Engineer: What is the target?

Analyst: A bacterial aspartate kinase, possibly just one domain of it.

Engineer: We start from these sequences.

Target: MRCSPALTLHVLAERLAVCRLPGWRPLPDWVDLTDRLVSVTRCGDELSIVCAETRVPVAAAEDSALEVVPGWRALRVVGPLDFALIGILADLASRLAAAEVSLFALSTFDTDLILVREGDLGRAVAALEHAHTVLHAGV

Starting 92-residue minibinder: GSPSQLEFFREAARRLIEKIRRRPFFRRRLVEGIPAQGDSEEPGPLQEGVIAYLREKSERRLPGVPFSRRLAVRAVKEQFAVAREAIRRENQ

Computed backbone of the complex, before any changes:
């Protein structure tokens, strides 16, 4: 088993929503790309969006094609990470899997973010602290 | 003929709130917002979201008709009162 480097992760305070639209849909106007954390991925038949829960307006309830999974919290790996590093995401995912914590992963140019359901956050942090430093941003 | 602006707002608000109540994420936000809304003469943030929806829908469906915020607020407060009572009954 490869030994991954010890990391530092920040627990972000925002509650996030993971949203889905059909891939042909334009980006909704309520998605603000100037937010501190926003992710938009168009892949095949889906348009996947991660944003603050509060960005999703109540009027979006009218859009029957919009699926919203709320209640996510992000753990951001302190970066920048060298592209040559191996097994960062695999290590994090393996530890969370062993703790029976479901995850949603995001990778950026500089780093990785791991999203977990808010009710799993305590278990996620405990599992990761076996090998990594986890710091809480203000709540 | 065309319905009155107030009746248009009542029906549009009723339909949106019904969709809100049927979808778990949106329903939760409605439930969390109702106590603050029901205690104030000014529309709360959730009611303002529905009012904004009514403005947008009115601009599409009734072009050239000036939007009456007064009538929109009246319709929204009526439909929130209906929703509050329905949610209260469901919680028993």
């Amino acid at each position: 088993m490869r030994c991954s480097p010890a990391l530092t992760l920040h627990v972000l305070a925002e509650r996030l929503a993971v949203c889905r639209l059909p891939g042909w849909r334009p980006l909704p106007d309520w998605v603000d790309l100037t937010d501190r954390l926003v992710s938009v991925t168009r892949c095949g038949d889906e348009l996947s969006i991660v944003c603050a829960e509060t960005r999703v307006p109540v009027a979006a309830a009218e859009d029957s094609a919009l699926e919203v999974v709320p209640g996510w919290r992000a753990l951001r790996v302190v970066g920048p990470l060298d592209f040559a590093l191996i097994g960062i995401l695999a290590d994090l995912a393996s530890r969370l899997a062993a703790a029976e914590v479901s995850l949603f992963a995001l990778s950026t140019f500089d780093t990785d973010l791991i999203l977990v359901r808010e009710g799993d956050l305590g278990r996620a942090v405990a599992a990761l602290e076996h090998a990594h430093t986890v710091l809480h941003a203000g709540v | 003929g065309s319905p009155s602006q107030l009746e248009f707002f009542r029906e549009a608000a009723r339909r949106l709130i019904e969709k809100i109540r049927r979808r778990p994420f949106f329903r939760r936000r409605l439930v969390e917002g109702i106590p603050a809304q029901g205690d104030s003469e000014e529309p709360g943030p959730l009611q303002e979201g529905v009012i904004a929806y009514l403005r947008e829908k009115s601009e599409r469906r009734l072009p050239g008709v000036p939007f009456s915020r007064r009538l929109a607020v009246r319709a929204v407060k009526e439909q929130f009162a209906v929703a509050r009572e329905a949610i209260r009954r469901e919680n028993q």

Where is the site?

Analyst: Mostly along the target's E53 to P70, a stretch of helix, loop and strand. It offers nonpolar side chains such as V56, V58 and A61, the acidic E53 and E62, and backbone available for hydrogen bonds. All structures and binding outcomes here are computed, not measured.

Engineer: Is the L16I/R61E design predicted to bind more strongly or more weakly than the start?

Analyst: More weakly. Position 16, in the binder's first helix, trades the target's A59 for V58 and E62, while binder residue 61 makes no lasting contact either way. Among other shifts, binder R29 loses its hydrogen bond to the target's V56 backbone. That may matter, but neither edit can be blamed alone.

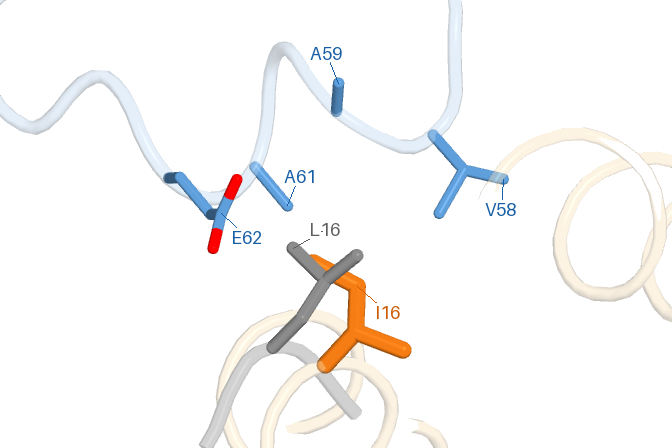
L16I beside target V58, A59, A61 and E62, with the old side chain gray, the new one orange and target residues blue. Here and below, any dashes link polar atoms that lie close in one sampled model; the discussion ignores those that don't recur across predictions.

Engineer: Should L16I/K19H go into affinity maturation?

Analyst: No, it seems to undermine predicted binding. I16 again moves from the target's A59 to V58 and E62, and H19 touches A61 and E62 as lysine did. Histidine is mostly uncharged, so it may suit the acidic E62 less, but the two edits are not separated. The start remains the current lead.

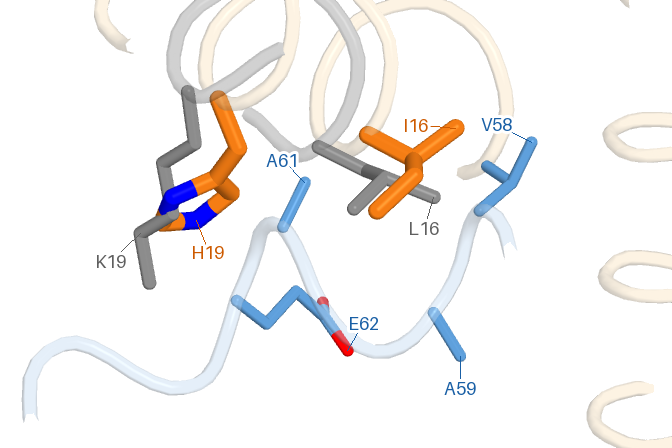
L16I and K19H with target V58, A59, A61 and E62.

Engineer: With L16I/P35A, would the binder hold on more firmly?

Analyst: Yes, more firmly in the model. This time I16 keeps the target's A59 while adding E62, and binder I20 reaches V58. Position 35, in the second helix, has no stable target contact, though replacing proline could steady that helix. Credit goes to the pair, and this design becomes the current lead.

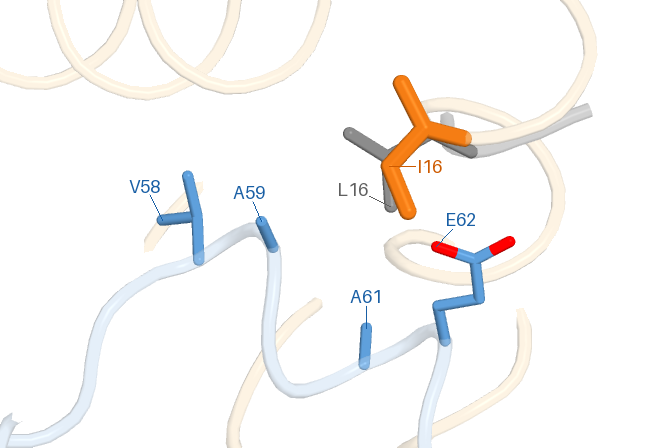
L16I near target V58, A59, A61 and E62.

Engineer: What's the binding verdict on Y53E?

Analyst: Very unfavorable, with much weaker predicted binding. Y53, in the binder's third helix, rests against the target's A59 and E62 and hydrogen-bonds to E62. With glutamate, the model cannot place the binder reliably. Losing the ring and putting an acid beside an acid probably both hurt.

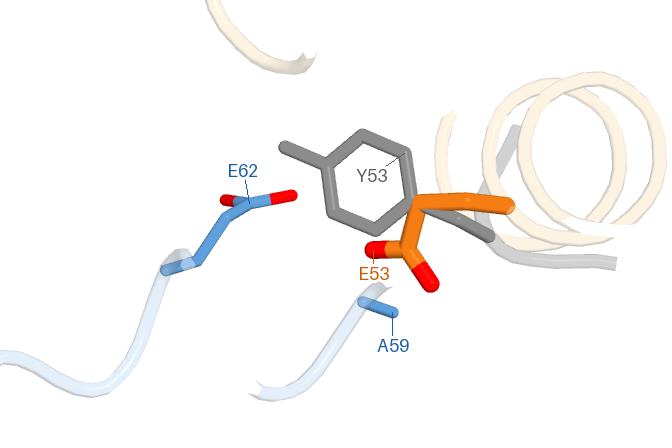
Y53E with target A59 and E62.

Engineer: Will the target be bound less tightly after G33A/E59R?

Analyst: No, about equally tightly by prediction. Neither binder position, in the second and third helices respectively, engages the target before or after, which fits the lack of effect. The current lead stays.

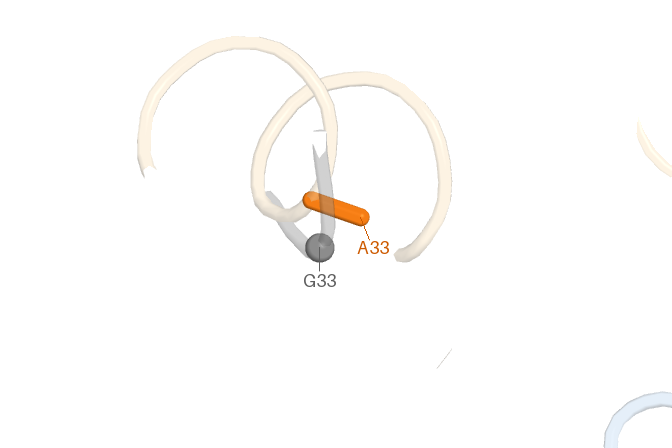
G33A, with no target residue close enough to draw.

Engineer: Stronger or weaker for F25Y?

Analyst: Much weaker, the prediction says. F25, in the binder's second helix, nestles among the target's E53, V56, V68 and P70. Tyrosine loses E53, and binder F26 and L46 come away from the target's V58. This largely nonpolar patch probably accommodates a hydroxyl poorly.

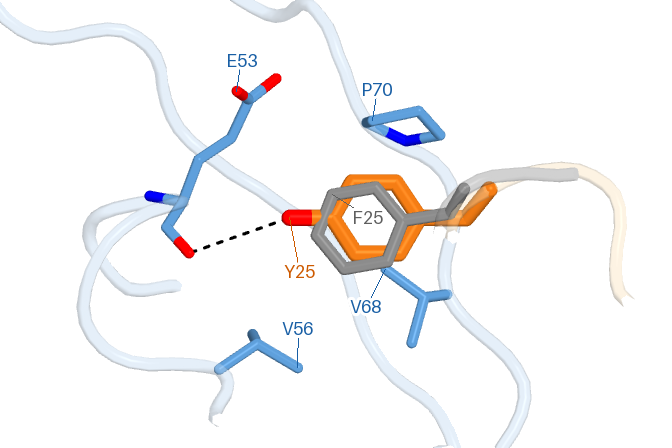
F25Y among target E53, V56, V68 and P70.

Engineer: Does I16R belong in a maturation round?

Analyst: No, it is expected to undermine binding badly. I16 lies against the target's A59 and E62, and arginine leaves no dependable binding arrangement. Although E62 could offer a charge partner, the spot seems to need a compact nonpolar side chain.

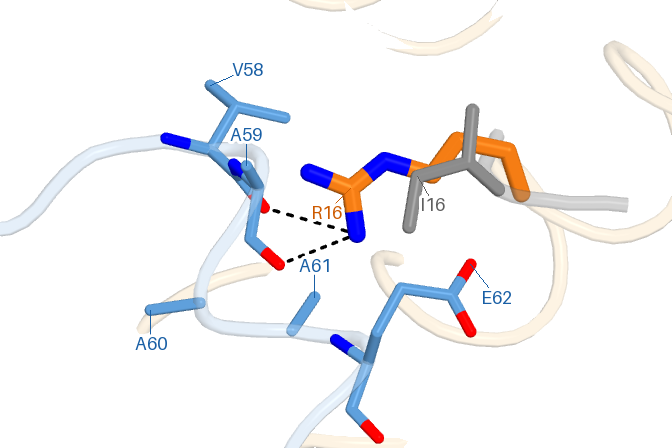
I16R beside target V58 through E62.

Engineer: Would V50Y give a firmer hold?

Analyst: Yes, a firmer one in the model. V50, in the binder's third helix, only grazes the target's V58, whereas tyrosine settles against it. Binder I16 and Y53 also reach V58 as I20 and F26 leave it, and R23 gains a hydrogen bond to the target's A60 backbone. The larger ring plausibly fills a gap. This is now the current lead.

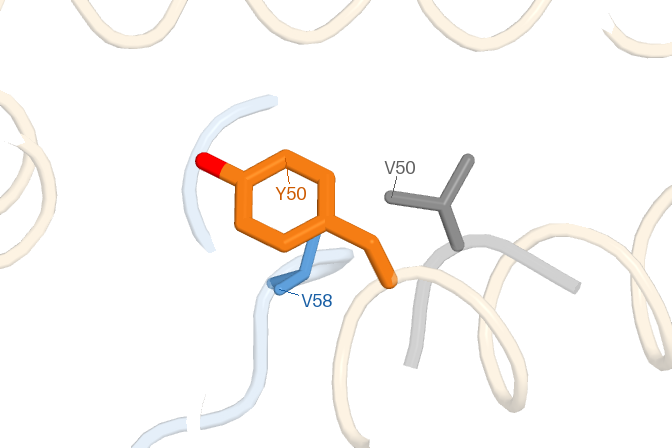
V50Y next to target V58.

Engineer: What's the verdict on I20V?

Analyst: Favorable, with stronger predicted binding. I20, in the binder's first helix, leans on the target's A61, while the smaller valine just brushes V58 and A61. Relief of crowding is possible, but the contacts don't explain the gain. V20 joins the current lead.

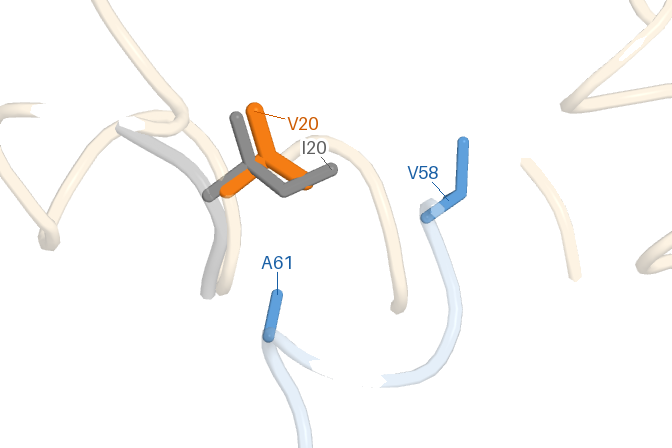
I20V with target V58 and A61.

Engineer: Is the target held less tightly after R29K?

Analyst: Yes, far less tightly by prediction. In the current lead, R29 of the second helix hydrogen-bonds to the target's backbone at E53 and V56. Lysine keeps the charge but reaches only V56. Arginine's broad guanidinium group can bridge separate carbonyls, which likely matters more than charge alone.

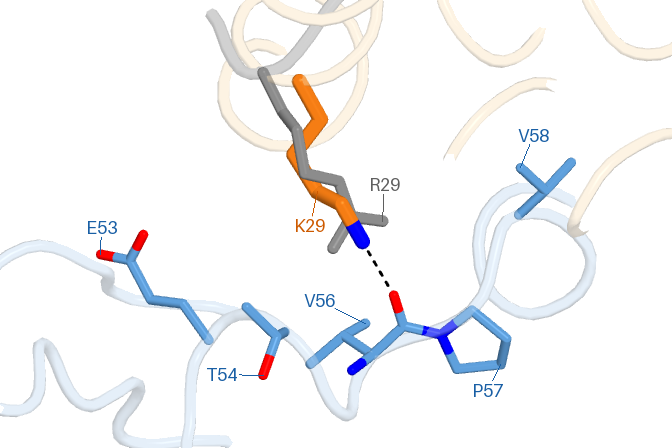
R29K near target E53, T54, V56, P57 and V58.

Engineer: Which word fits F26Y, stronger or weaker?

Analyst: Weaker, by a large predicted margin. In the binder's second helix, either ring sits against the target's V56, A60 and A61. Tyrosine adds a hydrogen bond to the A60 backbone, but binder R23 loses its own bond there and its side-chain packing against A61. The hydroxyl seems to compete with R23, so a new bond need not be a net gain.

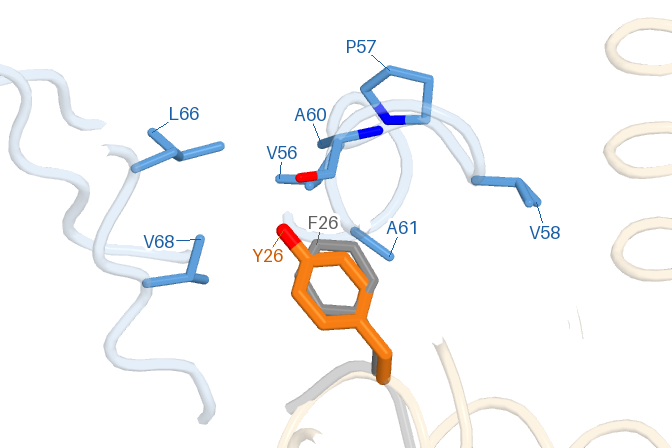
F26Y amid target V56, V58, A60 and A61.

Engineer: Should Y50F go forward to maturation?

Analyst: No, it seems to cut predicted binding sharply. Phenylalanine still covers the target's V58, while binder I16 slips from V58 to A59 and V20 draws closer to the target. Y50 shows no hydrogen bond to the target, so the contacts leave the hydroxyl's value unexplained.

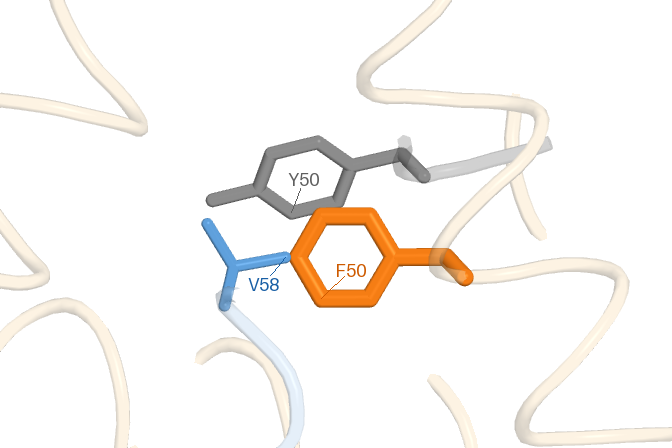
Y50F against target V58.

Engineer: Would the binder grip more firmly with Y53N?

Analyst: No, less firmly in the model. Y53 spans the target's V58, A59 and E62 and hydrogen-bonds to E62. Asparagine merely skims A59 and E62, and binder K19 loses its salt bridge to E62. Like glutamate, it probably lacks the ring's reach and surface.

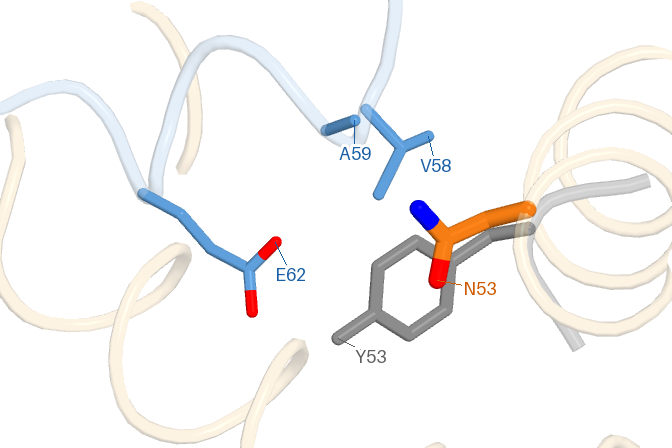
Y53N with target V58, A59 and E62.

Engineer: And the verdict on R29M?

Analyst: Very unfavorable, with far weaker computed binding. Methionine's side chain cannot donate arginine's hydrogen bonds and only lightly meets the target's R15 and E53. A new salt bridge from binder R28 to target E53 does not compensate. As with lysine, the lost backbone bonding is the likely cause.

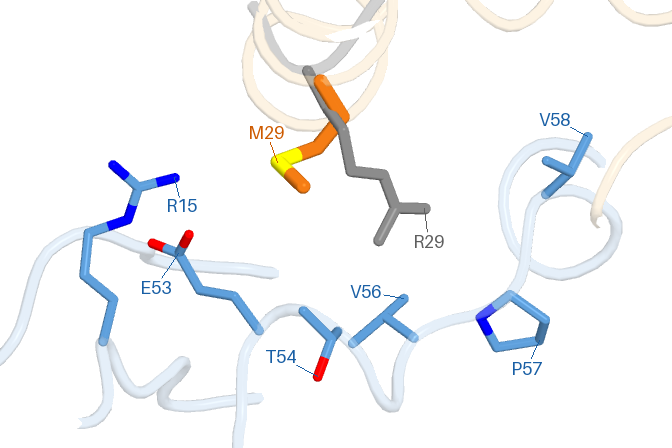
R29M near target R15, E53 and V56.

Engineer: Will binding be less tight after E32Y?

Analyst: Yes, it is predicted to loosen. Position 32, in the binder's second helix, has no persistent target contact with either residue. Yet R29 loses its bond to the target's E53 backbone, even as binder R28 escapes the like charge of target R15. Perhaps E32 helps position R29.

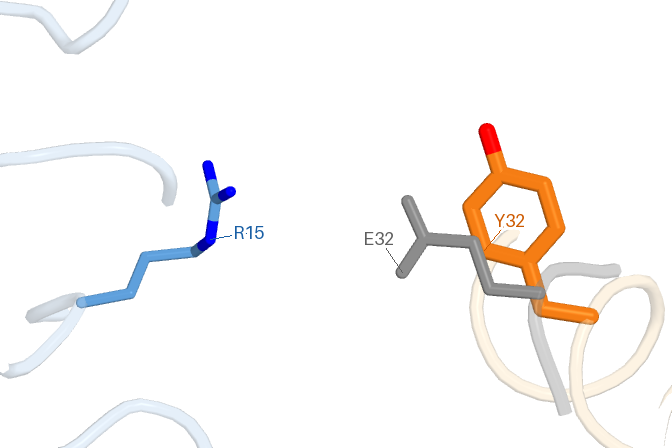
E32Y with target R15.

Engineer: Is R23V stronger or weaker?

Analyst: Much weaker, as modelled. From a binder loop, R23 hydrogen-bonds to the target's backbone at A60, A61, D63 and L66 and lies against A61. The short, nonpolar valine keeps none of this, which likely explains the drop despite a new salt bridge between binder R28 and target E53.

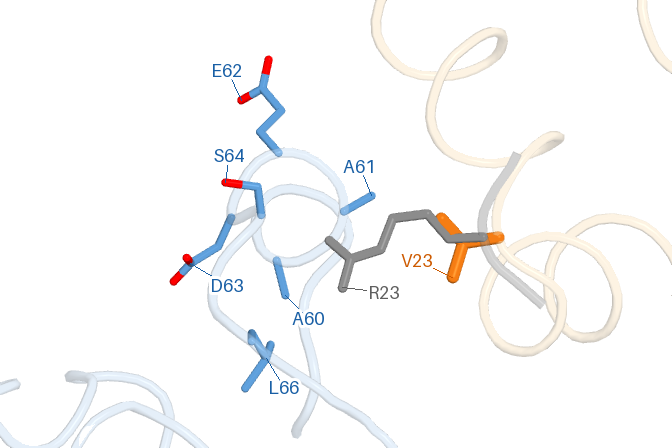
R23V beside target A60, A61, D63 and L66.

Engineer: Which design is best overall?

Analyst: The one carrying L16I/I20V/P35A/V50Y. Its predicted binding is far stronger than the start's, and its interface is modelled with confidence.

Final sequence: GSPSQLEFFREAARRIIEKVRRRPFFRRRLVEGIAAQGDSEEPGPLQEGYIAYLREKSERRLPGVPFSRRLAVRAVKEQFAVAREAIRRENQ

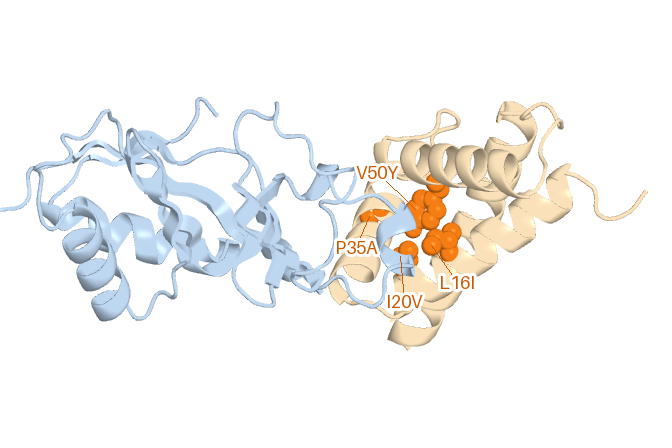
The final complex, with the target pale blue, the binder pale orange and side chains that differ from the start as orange spheres.

Engineer: So what does this target want from a binder?

Analyst: The predictions favor arginines at binder positions 23 and 29 to bond with the target's backbone, and phenylalanines at 25 and 26 against the nonpolar surface around its V56. They favor tyrosine at 50 over the target's V58, tyrosine at 53 reaching its E62, and compact nonpolar residues at 16 and 20. Binder K19 and K57 form salt bridges with E62, though neither is varied alone.

They argue against hydroxyls at 25 or 26, phenylalanine at 50, arginine at 16, glutamate or asparagine at 53, and tyrosine at 32. They also favor leaving R23 and R29 in place: at 29, even lysine falls far short.